A leucine on one of the target's helices sits amid the surface that this minibinder covers, with an alanine a turn away and polar side chains around them. The target is a DUF1064 domain-containing protein from Chloroflexota.

Target sequence: MARRAKLTLNATAQAAHLPEALRHTRFRSQLEINFALQLEARHVRWFYEPERLCRYLVDFYLPECRFWIEVKGRLNSRDHALLRDVAAFLAAERKQRLFMYTSRQAYAVSPGDFSSLSHAEFWQLVKAAQAQNSSSA

Starting binder: MSVLEELFEMENDEEYREKYSDYIEELKEIARDALNERKDPEDRKRVKKIVKYMIAQLKEELEEEEEEEEEEEED

Folding the sequences together gives this model.
Amino acid sequence: MARRAKLTLNATAQAAHLPEALRHTRFRSQLEINFALQLEARHVRWFYEPERLCRYLVDFYLPECRFWIEVKGRLNSRDHALLRDVAAFLAAERKQRLFMYTSRQAYAVSPGDFSSLSHAEFWQLVKAAQAQNSSSA
Amino acid sequence: MSVLEELFEMENDEEYREKYSDYIEELKEIARDALNERKDPEDRKRVKKIVKYMIAQLKEELEEEEEEEEEEEED
Repeated sequence: MARRAKLTLNATAQAAHLPEALRHTRFRSQLEINFALQLEARHVRWFYEPERLCRYLVDFYLPECRFWIEVKGRLNSRDHALLRDVAAFLAAERKQRLFMYTSRQAYAVSPGDFSSLSHAEFWQLVKAAQAQNSSSA
Repeated sequence: MSVLEELFEMENDEEYREKYSDYIEELKEIARDALNERKDPEDRKRVKKIVKYMIAQLKEELEEEEEEEEEEEED
């Protein structure tokens, strides 16, 4: 109970201590704030909830990587199906990838599977994707 | 005390290690990158502040879990 009330804790009250990039975004949870802080510390550009994909509002898009990231505290079977649909759309129509990021590990989402990877492996993929897009520009 | 020293000290606490070891390792990687690879002192200072904020949030989260458990036990 107290933890849920704290997830609605006023992000505006914390705004003075956050990087400018986070001050104008109304995050839905502390998990998303923590992920955005890592993105900022690692110099990864991001958009928060820029559009709905297949009836699902994915948390982050990383334009340098062409990665969509869903940050999750808990996962249920309905979210699995929706995320697979999003992954299928992204692969077929945009040549973009979908990942799910949890406190324990990350997953590369595909139409048929959730392939687990460590946080370290995920961040290595992000760094590699940044470098590849930078060099191709 | 440096951010890296603080992170190493947190790993001496079994509860942090059990619950947050992967996250602490992530924070160490970020801090090392800032020290070793970033030439701009202002950029290093910015990253250090972000990591310090994340450490403070982690400590606050653990303290709240302990308070909730004590209250449930009394009931």

All structures and binding changes here are computed predictions, not laboratory observations. Each design is made from the best design so far, and its swaps carry forward only if predicted binding improves.

## Positions 50 and 61

If I put tyrosine in place of the binder's Ile50 and tryptophan in place of Glu61, does predicted binding go down?

Yes, it drops. Ile50, on helix 3, nestles among the target's Pro19, Leu37, Glu40 and Ala41, while Glu61 has no lasting partner. The variant cannot be placed reliably. Tyrosine may be too bulky, though either swap could be responsible.

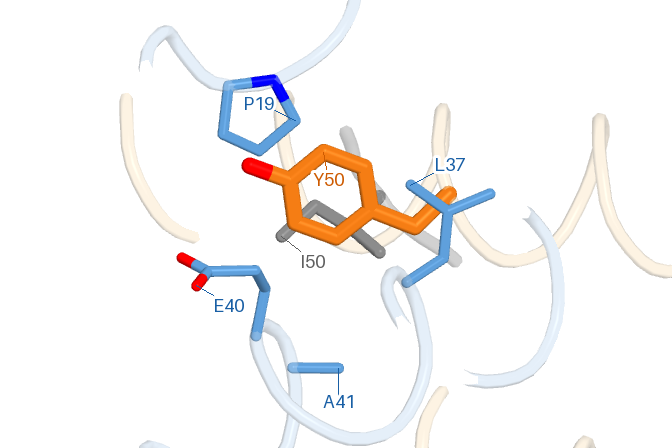
Tyrosine (orange) replaces Ile50 (gray) beside the target's Pro19, Leu37, Glu40 and Ala41 (blue). Throughout, dashed lines are the polar contacts of just the one model drawn; the text follows the consensus of the predictions, so the two can differ.

## Position 53

Would arginine in place of Tyr53 make this binder worse or better?

Worse, by prediction. The helix 3 tyrosine lies against the target's Leu18 and Leu37, and with arginine the binding arrangement becomes uncertain. A charged group probably suits these leucines less than a ring does.

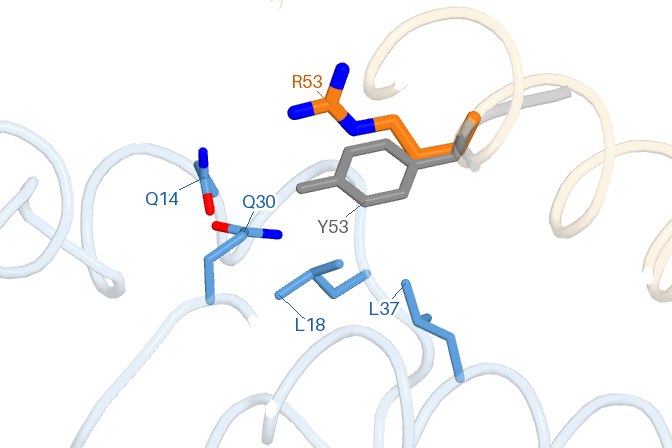
Arginine replaces Tyr53, overlaid on the earlier pose, near target Gln14, Leu18, Gln30 and Leu37.

## Position 22

Is the binder weaker with glutamate in place of Asp22?

No, it is expected to bind about the same. Asp22, on helix 2, has no regular partner, and the longer glutamate only grazes target Ser103 and Arg104. The binder shifts, its Glu29 gaining a salt bridge to target Arg42 as its Ile30 leaves target Ala41, perhaps an even trade.

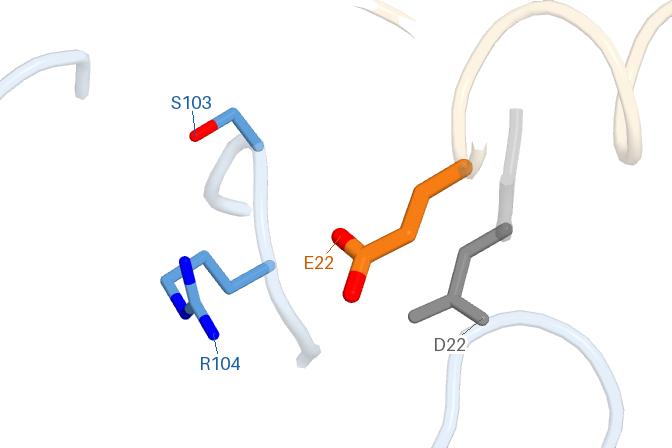
Glutamate replaces Asp22 near target Ser103 and Arg104.

## Positions 23 and 54

With glutamine in place of Tyr23 and leucine in place of Met54, do we lose affinity?

No, predicted affinity rises greatly, and both swaps carry forward. On helix 2, Tyr23 only brushes target Asn34 and Gln38, whereas glutamine hydrogen-bonds to the backbone of target Ser103. On helix 3, leucine keeps methionine's contact with target Leu37 and exchanges Gln38 for Asn34.

The binder also resettles: its Glu26 and Tyr53 gain hydrogen bonds to target Trp123 and Gln30 respectively, and its Glu29 pairs with target Arg42. The benefit may come from this broader fit, and neither swap can be credited alone.

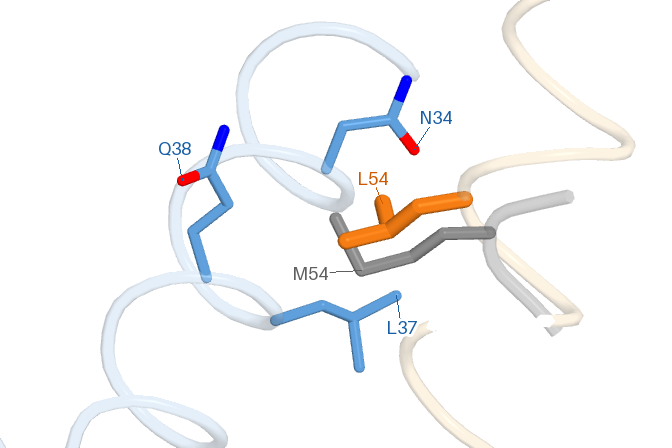
Leucine replaces Met54 beside target Asn34, Leu37 and Gln38.

## Position 44

Does glutamine in place of Arg44 improve or worsen binding?

Neither; the prediction looks neutral. This helix 3 position has no consistent target contact with either side chain. A hydrogen bond from binder Gln57 to target Gln30 disappears at no apparent cost.

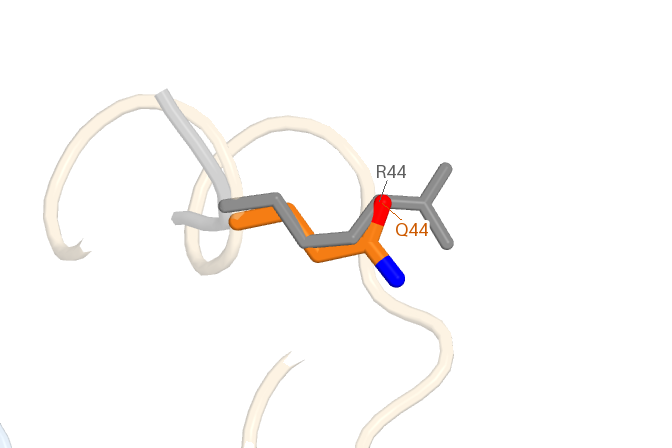
Glutamine replaces Arg44, with no target residue close enough to draw.

## Position 47

How does phenylalanine in place of Val47 change affinity?

It is predicted to lower it sharply. Val47, on helix 3, rests on target Ala41, and the variant finds no dependable docking position. The chains probably approach too closely here to admit a ring.

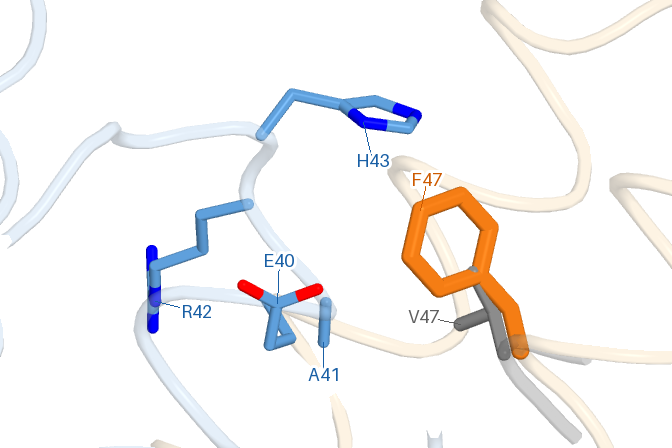
Phenylalanine replaces Val47 near target Glu40, Ala41, Arg42 and His43.

## Positions 54 and 60

If I introduce isoleucine in place of Leu54 and aspartate in place of Glu60, does modelled binding go down?

Yes, steeply. Isoleucine keeps target Leu37 but loses Asn34, and aspartate gives up a faint touch on target Ala2. Hydrogen bonds to target Ser103, Trp123 and Gln30 also vanish. Branching nearer the backbone may unsettle helix 3, though the two swaps are not tested separately.

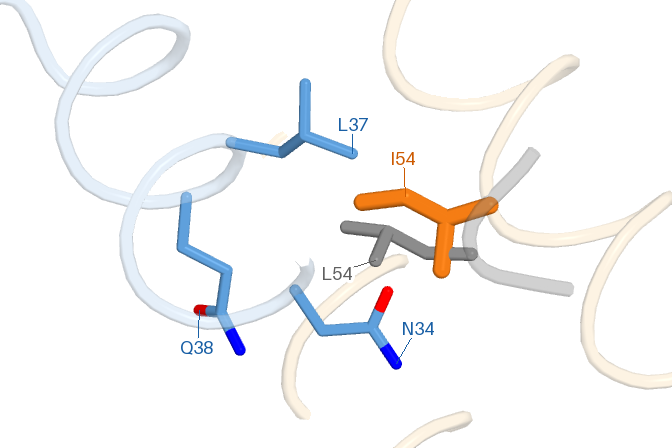
Isoleucine replaces Leu54 beside target Asn34, Leu37 and Gln38.

## Positions 28 and 60

Would isoleucine in place of Lys28, with leucine in place of Glu60, make binding worse or better?

Neither, as computed. Position 28, on helix 2, stays out of the interface, and leucine forfeits only Glu60's glancing contact with target Ala2. The added hydrophobic groups seem to have nothing to bury against.

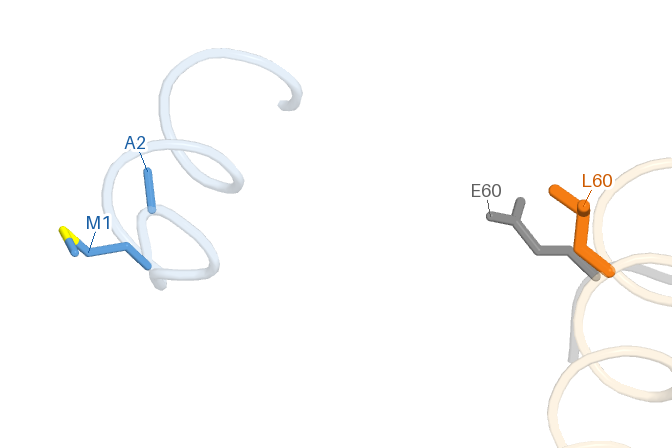
Leucine replaces Glu60 near target Met1 and Ala2.

## Positions 43 and 53

With glutamine in place of Asp43 and leucine in place of Tyr53, is this binder worse than the best design so far?

Yes, it is predicted to bind worse. Both helix 3 positions lose a hydrogen bond, Asp43's to target His43 and Tyr53's to target Gln30. Leucine still meets target Leu37 and trades Leu18 for His17, while binder Arg38 slips off target His43. Either missing bond could matter.

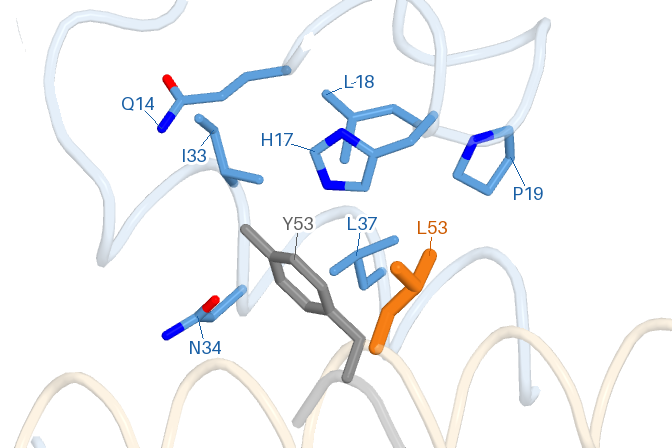
Leucine replaces Tyr53 near target residues including His17, Leu18 and Leu37.

## Positions 50 and 64

If we put valine in place of Ile50 and aspartate in place of Glu64, do we lose affinity?

Yes, predicted affinity falls a long way. Valine, one carbon smaller, holds target Leu37 and Ala41 but no longer reaches Pro19 or Glu40. Farther along helix 3, position 64 exchanges contact with target Ala5 for a salt bridge to Lys6. An underfilled hollow at position 50 is plausible, but aspartate may contribute.

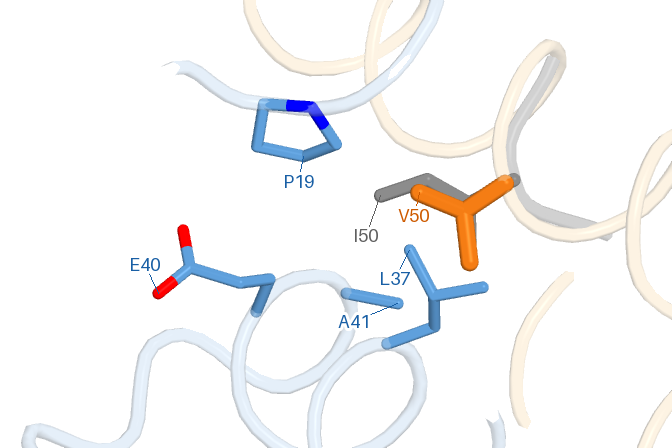
Valine replaces Ile50 among target Pro19, Leu37, Glu40 and Ala41.

## Positions 30 and 64

Can you tell me whether serine in place of Ile30, with aspartate in place of Glu64, improves or worsens binding?

It worsens predicted binding greatly. Ile30, on helix 2, leans on target Gln38 and Arg42, and Glu64 on target Ala5. No trustworthy complex emerges for the variant. Small, polar serine probably cannot supply isoleucine's packing, although the aspartate again clouds the cause.

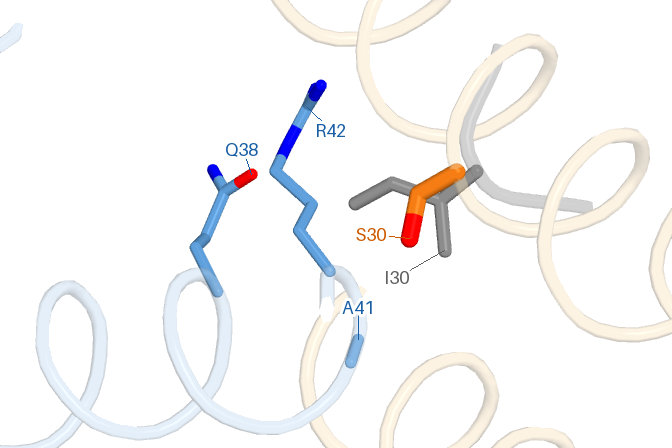
Serine replaces Ile30 near target Gln38, Ala41 and Arg42.

## Positions 23 and 38

How do threonine in place of Gln23 and leucine in place of Arg38 change affinity?

They are expected to lower it. In the binder's loop, leucine lies against target His43 as arginine does. Threonine loses the bond to the backbone of target Ser103, possibly because it is too short, and binder Glu26 loses its bond to target Trp123. Either swap may contribute.

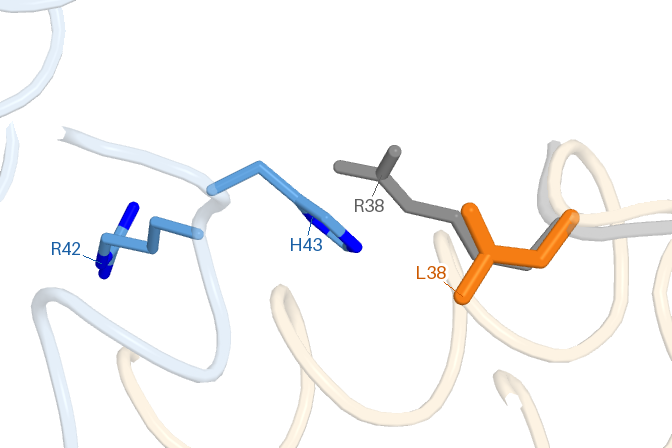
Leucine replaces Arg38 beside target Arg42 and His43.

## Position 30

So if I introduce leucine in place of Ile30, does binding go down?

No, it holds steady in the prediction. Leucine keeps target Arg42 and touches Ala41 instead of Gln38. A similarly sized hydrophobic group seems sufficient, even though binder Arg38 loses contact with target His43 and binder Gln57 loses its bond to target Gln30.

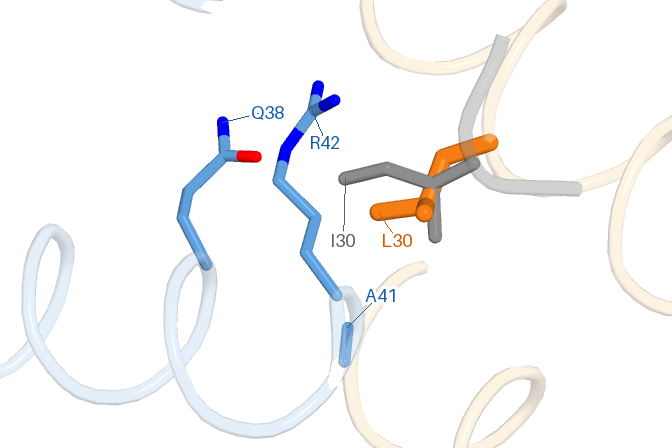
Leucine replaces Ile30 beside target Gln38, Ala41 and Arg42.

## Positions 47 and 68

Would isoleucine in place of Val47, with arginine in place of Glu68, make the binder worse or better?

Better, by prediction, and both swaps are kept. Isoleucine retains target Ala41 and extends to His43. Glu68 has no stable partner by now, and arginine brings a like charge near target Arg3, which is unlikely to help. That suggests the extra packing matters, without isolating it.

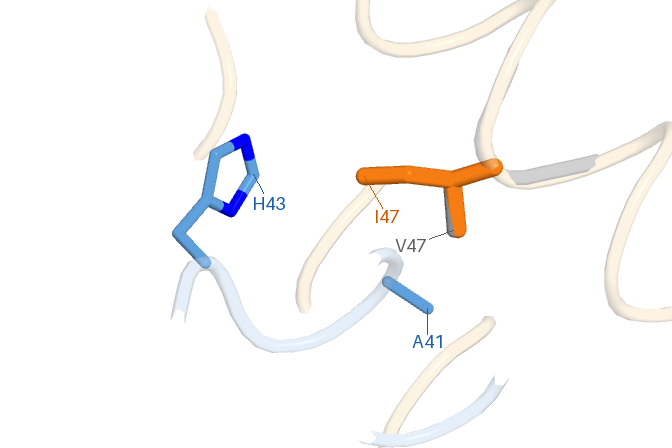
Isoleucine replaces Val47 beside target Ala41 and His43.

## Position 50

Is the binder weaker with proline in place of Ile50?

Yes, it is predicted to be far weaker. Isoleucine's fit among target Pro19, Leu37, Glu40 and Ala41 gives way to an uncertain placement. Proline lacks the backbone hydrogen that helices bond through, so it probably distorts helix 3 besides removing packing.

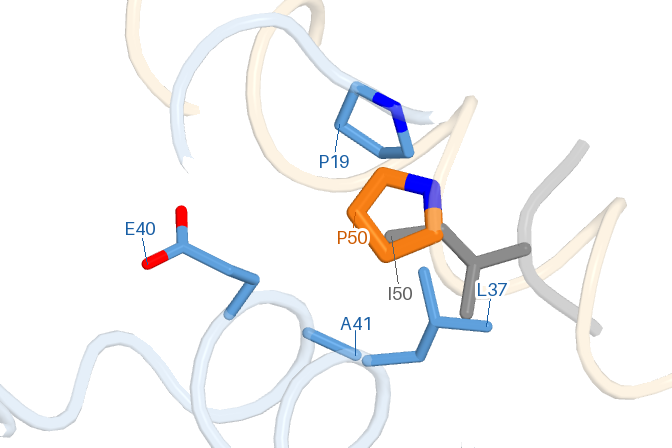
Proline replaces Ile50 near target Pro19, Leu37, Glu40 and Ala41.

## Position 26

If we put valine in place of Glu26, do we lose affinity?

No, we gain predicted affinity, and the swap is kept. Glu26, on helix 2, hydrogen-bonds to target Gln38, Tyr101, His119 and Trp123. Valine surrenders those bonds but still sits against the His119 and Trp123 rings. Stripping water from a charged group is costly, and glutamate's bonds may not repay that cost.

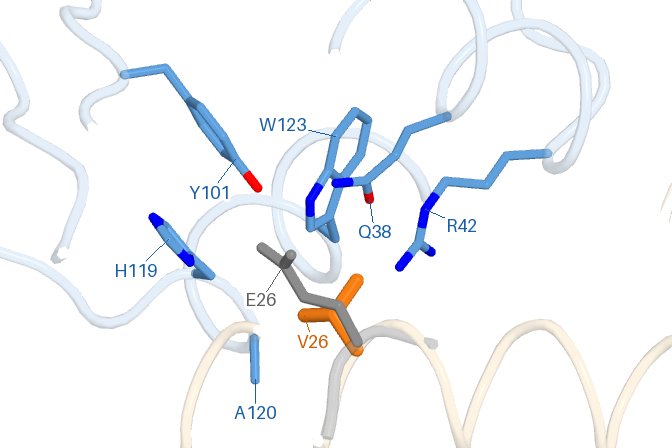
Valine replaces Glu26 near target Gln38, Tyr101, His119 and Trp123.

## What the target wants

The Val26 design is the best overall, predicted to bind far better than the start, with a confidently modelled interface. It also carries Gln23, Ile47, Leu54 and Arg68.

Its sequence: MSVLEELFEMENDEEYREKYSDQIEVLKEIARDALNERKDPEDRKRIKKIVKYLIAQLKEELEEEEEREEEEEED

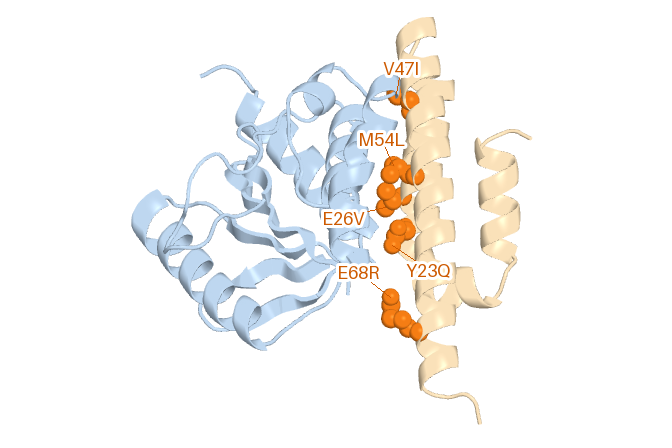
The final complex shows the target in pale blue, the binder in pale orange and the changed side chains as orange spheres.

The predictions favor closely fitted aliphatic side chains on binder helix 3: Ile50 among target Pro19, Leu37, Glu40 and Ala41, Ile47 over Ala41, and Leu54 against Asn34 and Leu37. On helix 2, they favor valine at 26 against target His119 and Trp123, and isoleucine or leucine at 30 beside target Arg42.

Around that core, the favored design makes polar links from binder to target: Gln23 to the Ser103 backbone, Glu29 to Arg42, Arg38 and Asp43 to His43, and Tyr53 to Gln30.

The predictions argue against phenylalanine at binder position 47, proline at 50 and arginine at 53. Paired swaps also cast doubt on tyrosine or valine at 50, serine at 30, isoleucine at 54, and changes that break the bonds at 23, 43 or 53. The swaps tried at outlying positions 22, 28, 44 and 60 show no predicted gain.